Scientist: The target is a bacterial DUF393 domain-containing protein, or possibly one domain of it. What is its binding site like?

Colleague: It is mostly helical, with hydrophobic patches among arginines and a few loop residues. All structures and outcomes here are computed: each verdict reflects a predicted interface score, not a measured affinity.

Scientist: Here is the target sequence: MLTHRCNRFVVLLTGMRHYTTEQLLAVMQERRYPPLLRAAALRWLIHWAPLEVTKGAPYLQRRRYVRQHYHV

The starting binder, a 78-residue minibinder with three helices, is: HLEDLFSMSPEGQKKIDKLLDKSQKKLKNAGNKVEKAEAAAAAGKKGSKKKVEKAKKNFSKVKTEIAKELVELVAAVQ

A model of the two together, with the target as the first chain:
Amino acid sequence: MLTHRCNRFVVLLTGMRHYTTEQLLAVMQERRYPPLLRAAALRWLIHWAPLEVTKGAPYLQRRRYVRQHYHV
Amino acid sequence: HLEDLFSMSPEGQKKIDKLLDKSQKKLKNAGNKVEKAEAAAAAGKKGSKKKVEKAKKNFSKVKTEIAKELVELVAAVQ
């Protein structure tokens, strides 16, 4: 059960539901993204592709795609 | 409204960043154990199926623990 303060996390999770594994890893790799956004990315990775978290470094070239879709 | 989504104290941001780093390390370690066990099974090593099952069960436990920790910390720091 989520508190009122966790509603923002749910909004981010919903907005990222169609992100690819590559996009989610790109968000995790870039520390300039807000920590809450990076937490939502990790939460989706755990659900969809947990082994791929160990392969984050090869996805550095995906940053442009994430910027186009999330405006960060 | 975007600033509402991301507003958080510096202390809260640091705690989430630390948890994210810790969680990635835990997943990497648990995932490496699964991959190692699967490689041994592919090589036909004795007892390897049991090791694969154990490694996968631990990986699932680590996933569940991290998912819970993320939600709890986010709730605590917002």
């Amino acid at each position: 059960m989520l508190t009122h303060r966790c509603n923002r996390f749910v909004v981010l999770l919903t907005g990222m539901r169609h992100y690819t594994t590559e996009q989610l890893l790109a968000v995790m790799q870039e520390r300039r993204y807000p920590p809450l956004l990076r937490a939502a990315a990790l939460r989706w990775l755990i659900h969809w592709a947990p082994l791929e978290v160990t392969k984050g470094a090869p996805y550095l070239q995906r940053r442009r795609y994430v910027r186009q879709h999330y405006h960060v | 409204h975007l600033e509402d989504l991301f507003s958080m104290s510096p202390e809260g941001q640091k705690k989430i960043d630390k948890l994210l780093d810790k969680s990635q390390k835990k997943l990497k370690n648990a995932g490496n154990k699964v991959e190692k066990a699967e490689a041994a099974a592919a090589a036909g090593k004795k007892g390897s199926k049991k090791k694969v099952e154990k490694a996968k069960k631990n990986f699932s436990k680590v996933k569940t623990e991290i998912a819970k920790e993320l939600v709890e910390l986010v709730a605590a720091v917002q």

Each step alters the parent, meaning the best design so far. What comes of the binder replacements Lys26→Arg and Lys28→Arg in helix 2, with Val71→Glu in helix 3?

Colleague: The score is about level, so the parent stays. Position 26 has no steady contact either way. Arg28 rests against target Thr54, which the lysine only grazed, and Glu71 forms a salt bridge with target Arg43. Binder Gln78 loses target Leu36, however, and the new contacts bring no net gain.

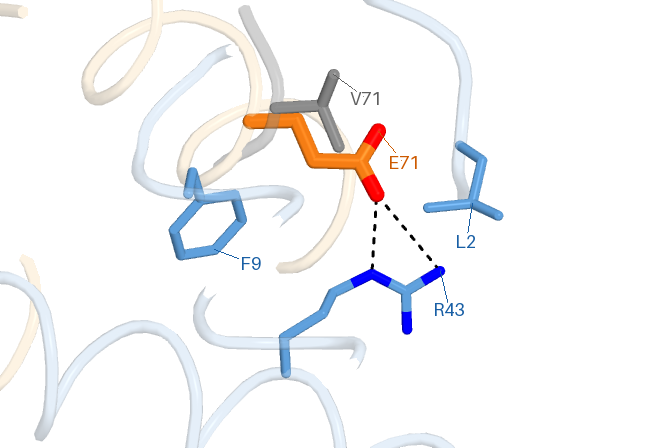
Val71→Glu is shown with target Leu2, Phe9 and Arg43, the old side chain in gray, the new in orange and the target residues in blue. Here and below, any dashes link polar atoms that lie close in one sampled model; a bond that most other predictions lack is treated as absent in the text.

Scientist: What about Phe6→Thr in helix 1 and Lys36→Asp in helix 2?

Colleague: This pair is superior by the score and becomes the parent. Thr6 keeps the ring's contacts with target Leu12 and Pro34, while binder Leu2 gains target Leu37 and binder Leu5 gains target Leu12. Binder Gln78 loses some packing. A smaller side chain may let helix 1 settle closer. Asp36 makes no steady contact, but its change of charge could also contribute.

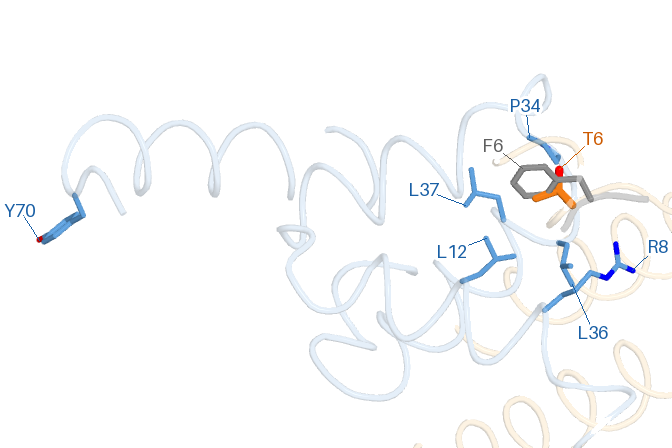
Phe6→Thr is shown near target Leu12, Pro34, Leu36 and Leu37.

Scientist: And Asp21→Glu in helix 2, Val74→Leu in helix 3 and Gln78→Tyr at the tail?

Colleague: They are far inferior by the score and are dropped. The variant has no reliable predicted placement. In the parent, Asp21 pairs with target Arg31, Val74 sits against target Phe9 and Leu36, and Gln78 hydrogen-bonds to target Arg8. All three side chains grow, so crowding is plausible, but the cause is unresolved.

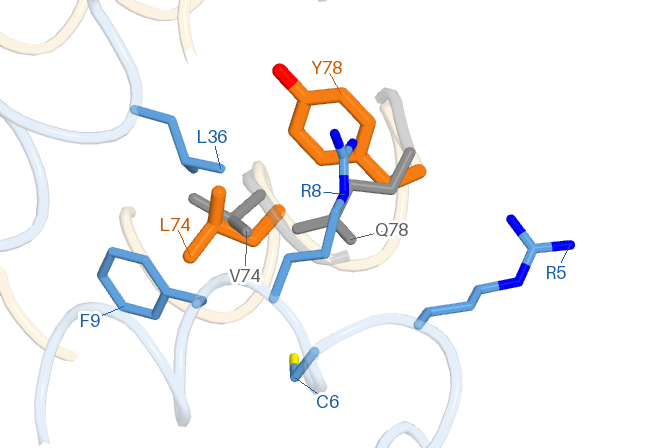
Gln78→Tyr and Val74→Leu are shown near target Arg8, Phe9 and Leu36, with the variant laid onto the parent's pose.

Scientist: How do Phe59→Arg and Ala75→Arg fare, both in helix 3?

Colleague: By the score they are far inferior, and the parent stands. Phe59 covers target Pro50 and Leu51, whereas neither arginine finds a steady partner. Binder Leu2, Leu27 and Lys28 lose contacts too. Trading a ring for a charge probably suits that hydrophobic patch poorly, and added positive charge may be unwelcome at an arginine-rich site.

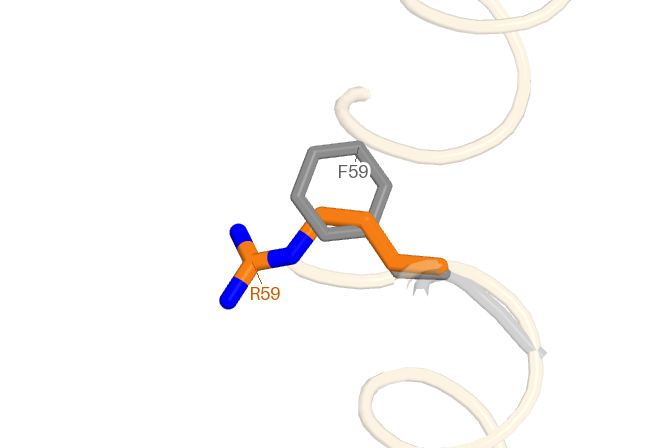
Phe59→Arg is shown with the old binder laid onto the new pose and no target residue near enough to draw.

Scientist: Suppose we take Ile16→Lys and Asp21→Arg in helix 2, plus Leu70→Gln in helix 3?

Colleague: That set is far inferior by the score and is discarded. No dependable pose emerges. The parent's Ile16 touches target Pro35, its Leu70 lies against target Leu42 and Arg43, and its Asp21 pairs with target Arg31. Two hydrophobic contacts turn polar and an attraction becomes a likely repulsion, so any of the three could be responsible.

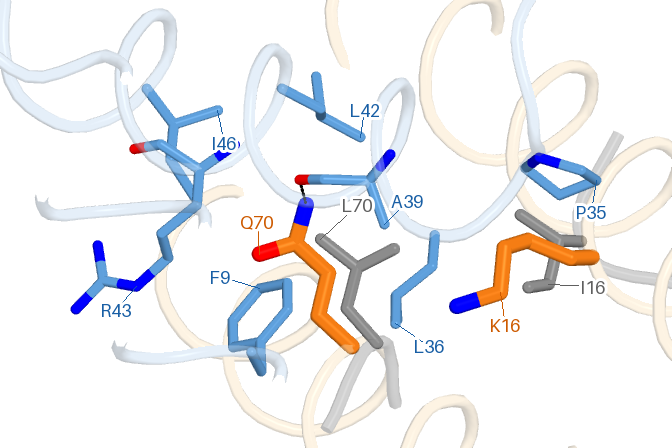
Leu70→Gln and Ile16→Lys are shown with target Pro35, Leu36, Leu42 and Arg43.

Scientist: What happens with Lys28→Arg in helix 2 and Val74→Ala in helix 3?

Colleague: The score hardly moves, and neither is kept. Arg28 touches target Thr54 as the lysine does. Ala74 retains target Phe9 but no longer reaches Leu36. Binder Ile16 picks up that leucine and binder Val71 gains target Phe9, perhaps compensating for the smaller side chain.

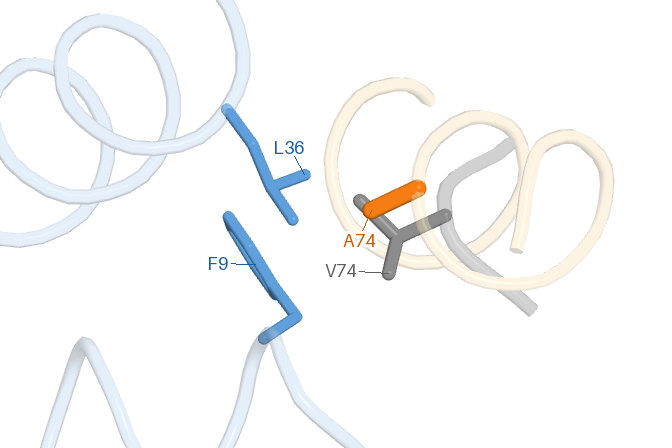
Val74→Ala is shown beside target Phe9 and Leu36.

Scientist: Then Gln24→Ile and Glu35→Leu in helix 2, with Val71→Asp in helix 3?

Colleague: The variant is superior by the score, and all three carry forward. Ile24 offers target Met28 a hydrophobic partner in place of an amide. Leu35 gives up a salt bridge with target Lys55 to lie against Thr54. Where valine only brushed target Phe9, Asp71 forms a salt bridge with target Arg43. Binder Leu27, Lys28 and Asn32 gain contacts too, suggesting that helix 2 fits more closely. Glu71 made the same bridge without a net gain, so that bridge may not be the whole explanation.

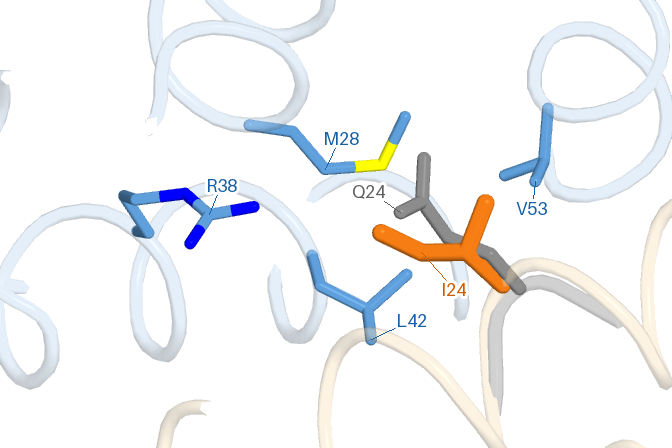
Gln24→Ile is shown among target Met28, Arg38, Leu42 and Val53.

Scientist: Where do Leu27→Ile and Lys28→Pro in helix 2, plus Gln78→Met at the tail, leave us?

Colleague: With a design far inferior by the score, so we keep the parent. Ile27 retains target Ile46 and Val53, while Pro28 shifts from target Val53 to Thr54. Met78 touches target Cys6 and Leu36 but loses glutamine's hydrogen bond to the target Phe9 backbone. Binder Leu20, Leu35 and Asp71 also lose packing. Proline lacks the backbone NH that a helix needs, making it a suspect, though the lost hydrogen bond may matter too.

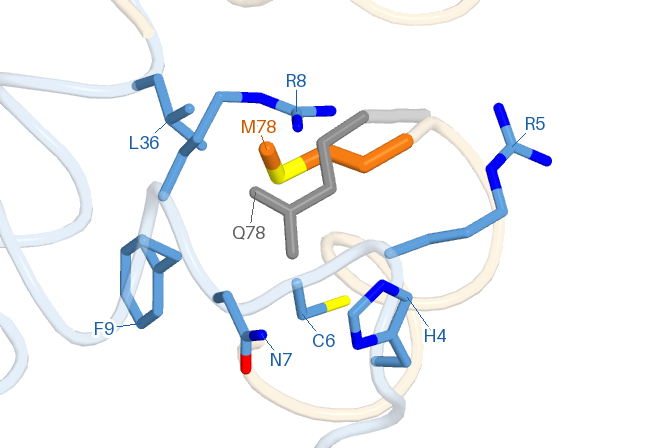
Gln78→Met is shown near target Cys6, Arg8, Phe9 and Leu36.

Scientist: How about Met8→Leu in the first loop, Lys28→Arg in helix 2 and Ile66→Val in helix 3?

Colleague: Together they are superior by the score and form the new parent. Leu8 and Val66 preserve the contacts with target Leu36 and Ile46, respectively. Lys28 only leaned on target Val53, but Arg28 also reaches Thr54 and hydrogen-bonds to the target backbone at Val53 and Lys55. Arginine's several hydrogen-bond donors suit exposed carbonyls. It made no such bonds in the level steps earlier, so any benefit seems to depend on the surrounding replacements.

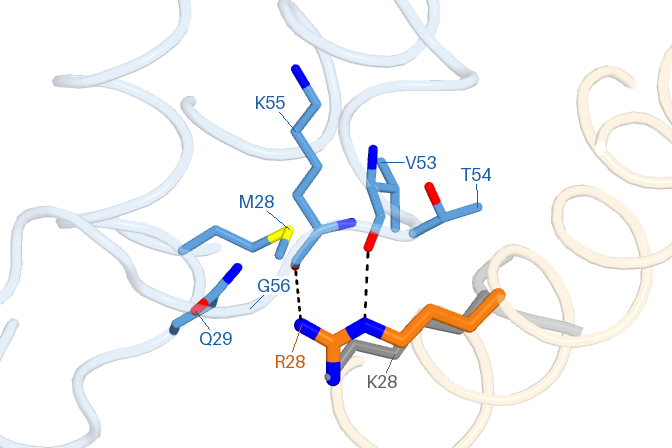
Lys28→Arg is shown with target Val53, Thr54, Lys55 and Gly56.

Scientist: What of Asp4→Glu in helix 1, with Gln13→Tyr and Leu20→Tyr in helix 2?

Colleague: The result is far inferior by the score, and none is retained. Glu4 keeps the backbone hydrogen bond to target Arg8, and Tyr13 still touches target Pro35. Tyr20 holds leucine's contacts with target Arg38, Ala39 and Leu42, adding packing and a hydrogen bond at target Met28. These contacts don't explain the drop, and having more of them need not mean a better fit.

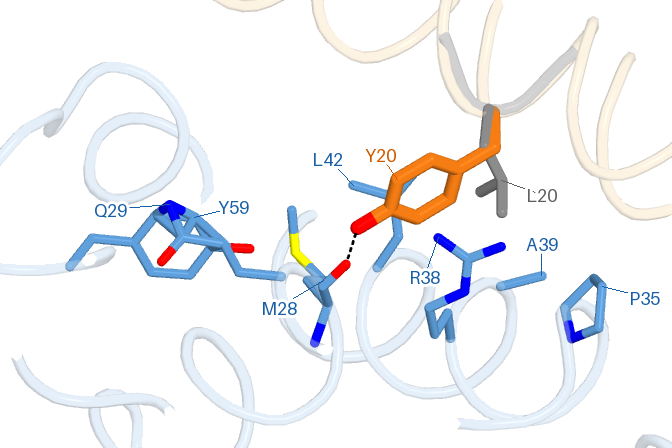
Leu20→Tyr is shown among target Met28, Arg38, Ala39 and Leu42.

Scientist: Consider Leu2→Phe and Leu5→Met in helix 1, with Ile24→Leu in helix 2.

Colleague: That combination is inferior by the score, leaving the parent in place. Phe2 loses leucine's contact with target Tyr70. Met5 keeps target Arg8 and Val11 but loses Leu12 and the backbone hydrogen bond to Arg8. Leu24 retains target Met28 and adds Val53, which binder Leu27 loses. Binder Leu8 also leaves target Leu36, so the binder's N-terminal end appears less well seated.

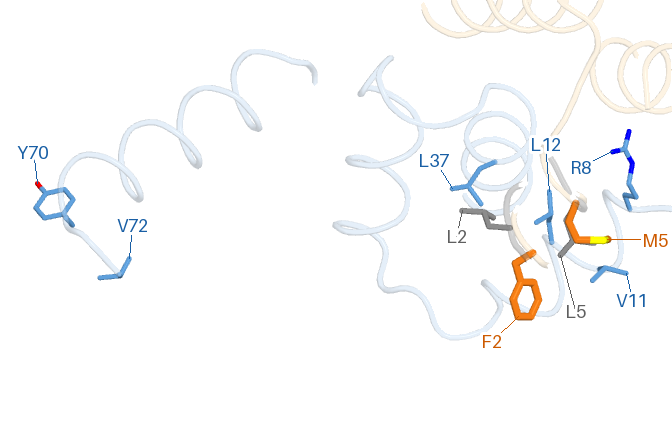
Leu5→Met and Leu2→Phe are shown near target Arg8, Val11, Leu12 and Tyr70.

Scientist: And two tryptophans, Leu2→Trp in helix 1 and Leu70→Trp in helix 3?

Colleague: By the score the pair is far inferior, and it is set aside. Trp2 leaves target Tyr70 for Leu12, Gly15 and Leu37. Trp70 keeps target Ala39 and Leu42 but loses Arg43. Binder Asp71 also stops packing against that arginine, as does binder Leu5 against target Arg8. The bulky rings may displace their neighbors.

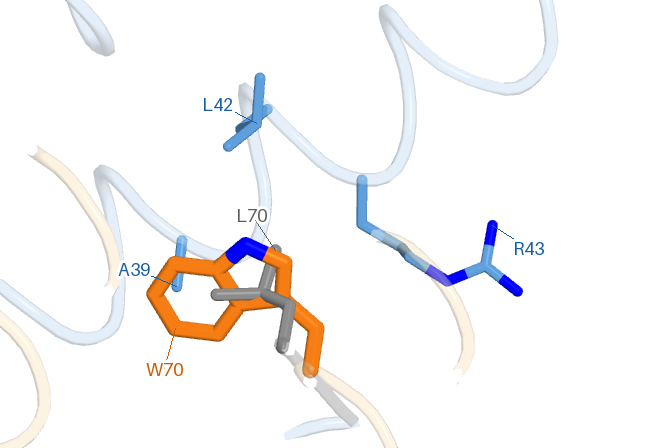
Leu70→Trp is shown against target Ala39, Leu42 and Arg43.

Scientist: What follows from Leu27→Tyr and Leu35→Ser in helix 2, with Phe59→Asn in helix 3?

Colleague: They prove inferior by the score, so the parent holds. Tyr27 keeps target Ile46 but swaps Val53 for Leu42, and binder Arg28 loses its hold on target Val53. Ser35 lets go of target Thr54, and Asn59 of target Pro50 and Leu51. As with Arg59, a polar residue abandons that patch, which suggests the phenylalanine is useful, though neither step isolates it.

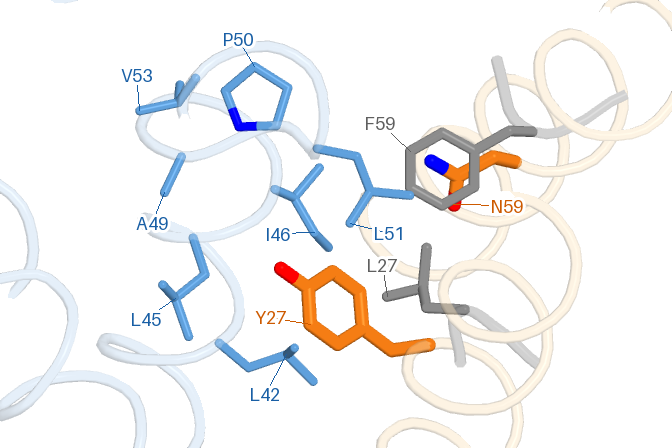
Leu27→Tyr and Phe59→Asn are shown with target Ile46, Pro50, Leu51 and Val53.

Scientist: How do Ile16→Met and Asp17→Thr compare, both in helix 2?

Colleague: They roughly tie with the parent by the score and are not adopted. Met16 touches target Pro35 as isoleucine does. Thr17 only skims that proline and loses aspartate's salt bridge with target Arg38. Binder Asp21 takes over the bridge, which may cushion the loss.

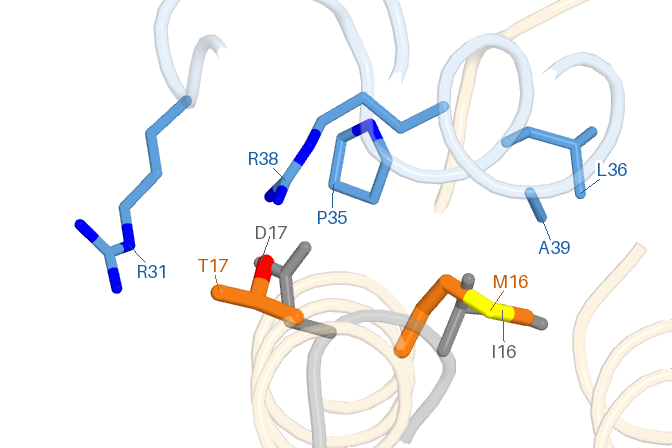
Ile16→Met and Asp17→Thr are shown near target Arg31, Pro35 and Arg38.

Scientist: And Ile16→Thr with Asp17→Gln, at the same positions?

Colleague: Again the score is essentially unchanged, as is the parent. Thr16 and Gln17 both keep target Pro35. Gln17 replaces the salt bridge with hydrogen bonds to target Arg38 and the target Arg31 backbone, so a neutral polar group seems able to stand in for the acid.

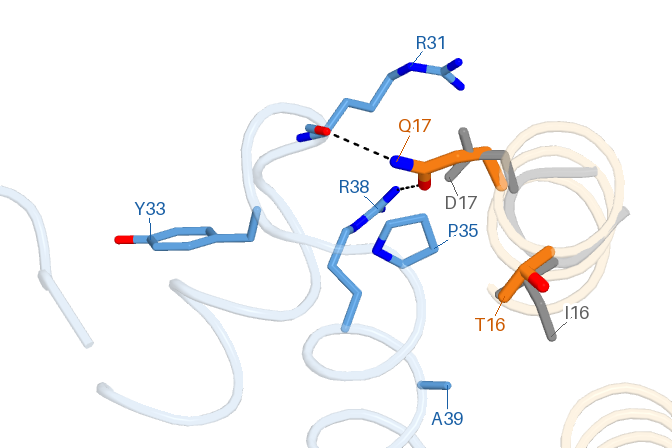
Asp17→Gln and Ile16→Thr are shown with target Arg31, Pro35 and Arg38.

Scientist: What about Thr6→Phe in helix 1, with Ile24→Leu and Arg28→Lys in helix 2?

Colleague: This set is inferior by the score and is not kept. Phe6 retains target Leu12 and Pro34 but trades Leu36 for Leu37, while binder Leu5 loses its backbone hydrogen bond to target Arg8. Leu24 still meets target Met28. Lys28 touches target Val53 but loses Thr54 and both of arginine's backbone bonds. The decline fits Thr6 and Arg28 being useful, although Leu24 also appears in another inferior variant.

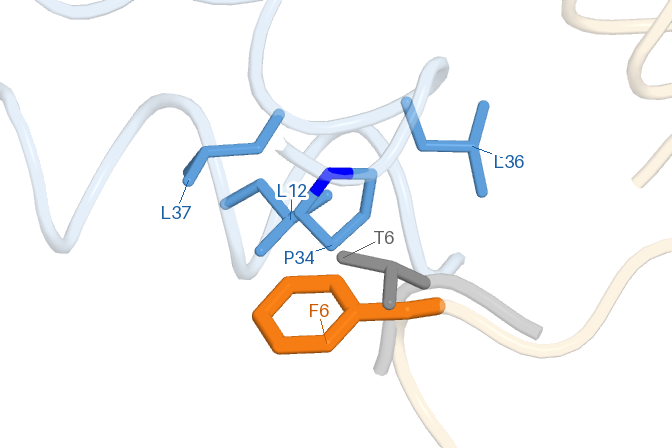
Thr6→Phe is shown beside target Leu12, Pro34, Leu36 and Leu37.

Scientist: Which design comes out best overall?

Colleague: The one carrying Phe6→Thr, Met8→Leu, Gln24→Ile, Lys28→Arg, Glu35→Leu, Lys36→Asp, Ile66→Val and Val71→Asp. It is far superior to the start by the score, with a confidently predicted interface. Its sequence is: HLEDLTSLSPEGQKKIDKLLDKSIKKLRNAGNKVLDAEAAAAAGKKGSKKKVEKAKKNFSKVKTEVAKELDELVAAVQ

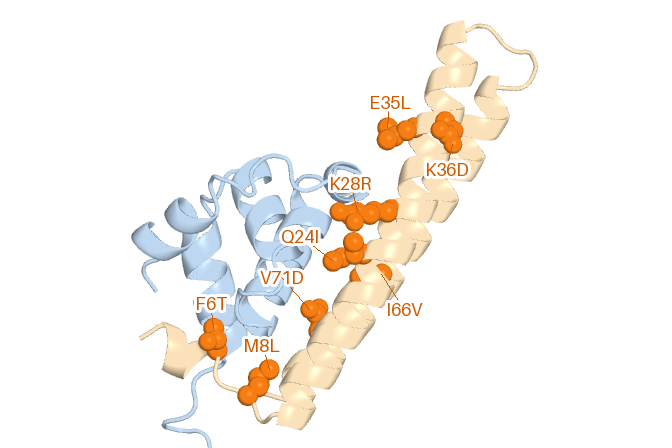
The final complex is shown with the target in pale blue, the binder in pale orange and the side chains that differ from the start as orange spheres.

Scientist: So what does this target want from a binder?

Colleague: The predictions favor moderately sized hydrophobic side chains along the helices: binder Leu5 at target Val11 and Leu12, Leu20 and Leu70 around target Ala39 and Leu42, Ile24 at target Met28, and Leu27 at target Ile46 and Val53. They also favor a small residue at binder position 6 and a ring at 59, over target Pro50 and Leu51.

Around that core, they favor acids at binder positions 21 and 71 facing target Arg31 and Arg43, Arg28 reaching the target backbone at Val53 and Lys55, and Gln78 hydrogen-bonding near target Arg8. Binder positions 16 and 17 tolerate some variety.

Since replacements come in groups, the cautions are inferences. The predictions argue against large aromatics at binder positions 2, 20 and 70, polar residues at 59, proline within helix 2, and positive charge facing the target's arginines.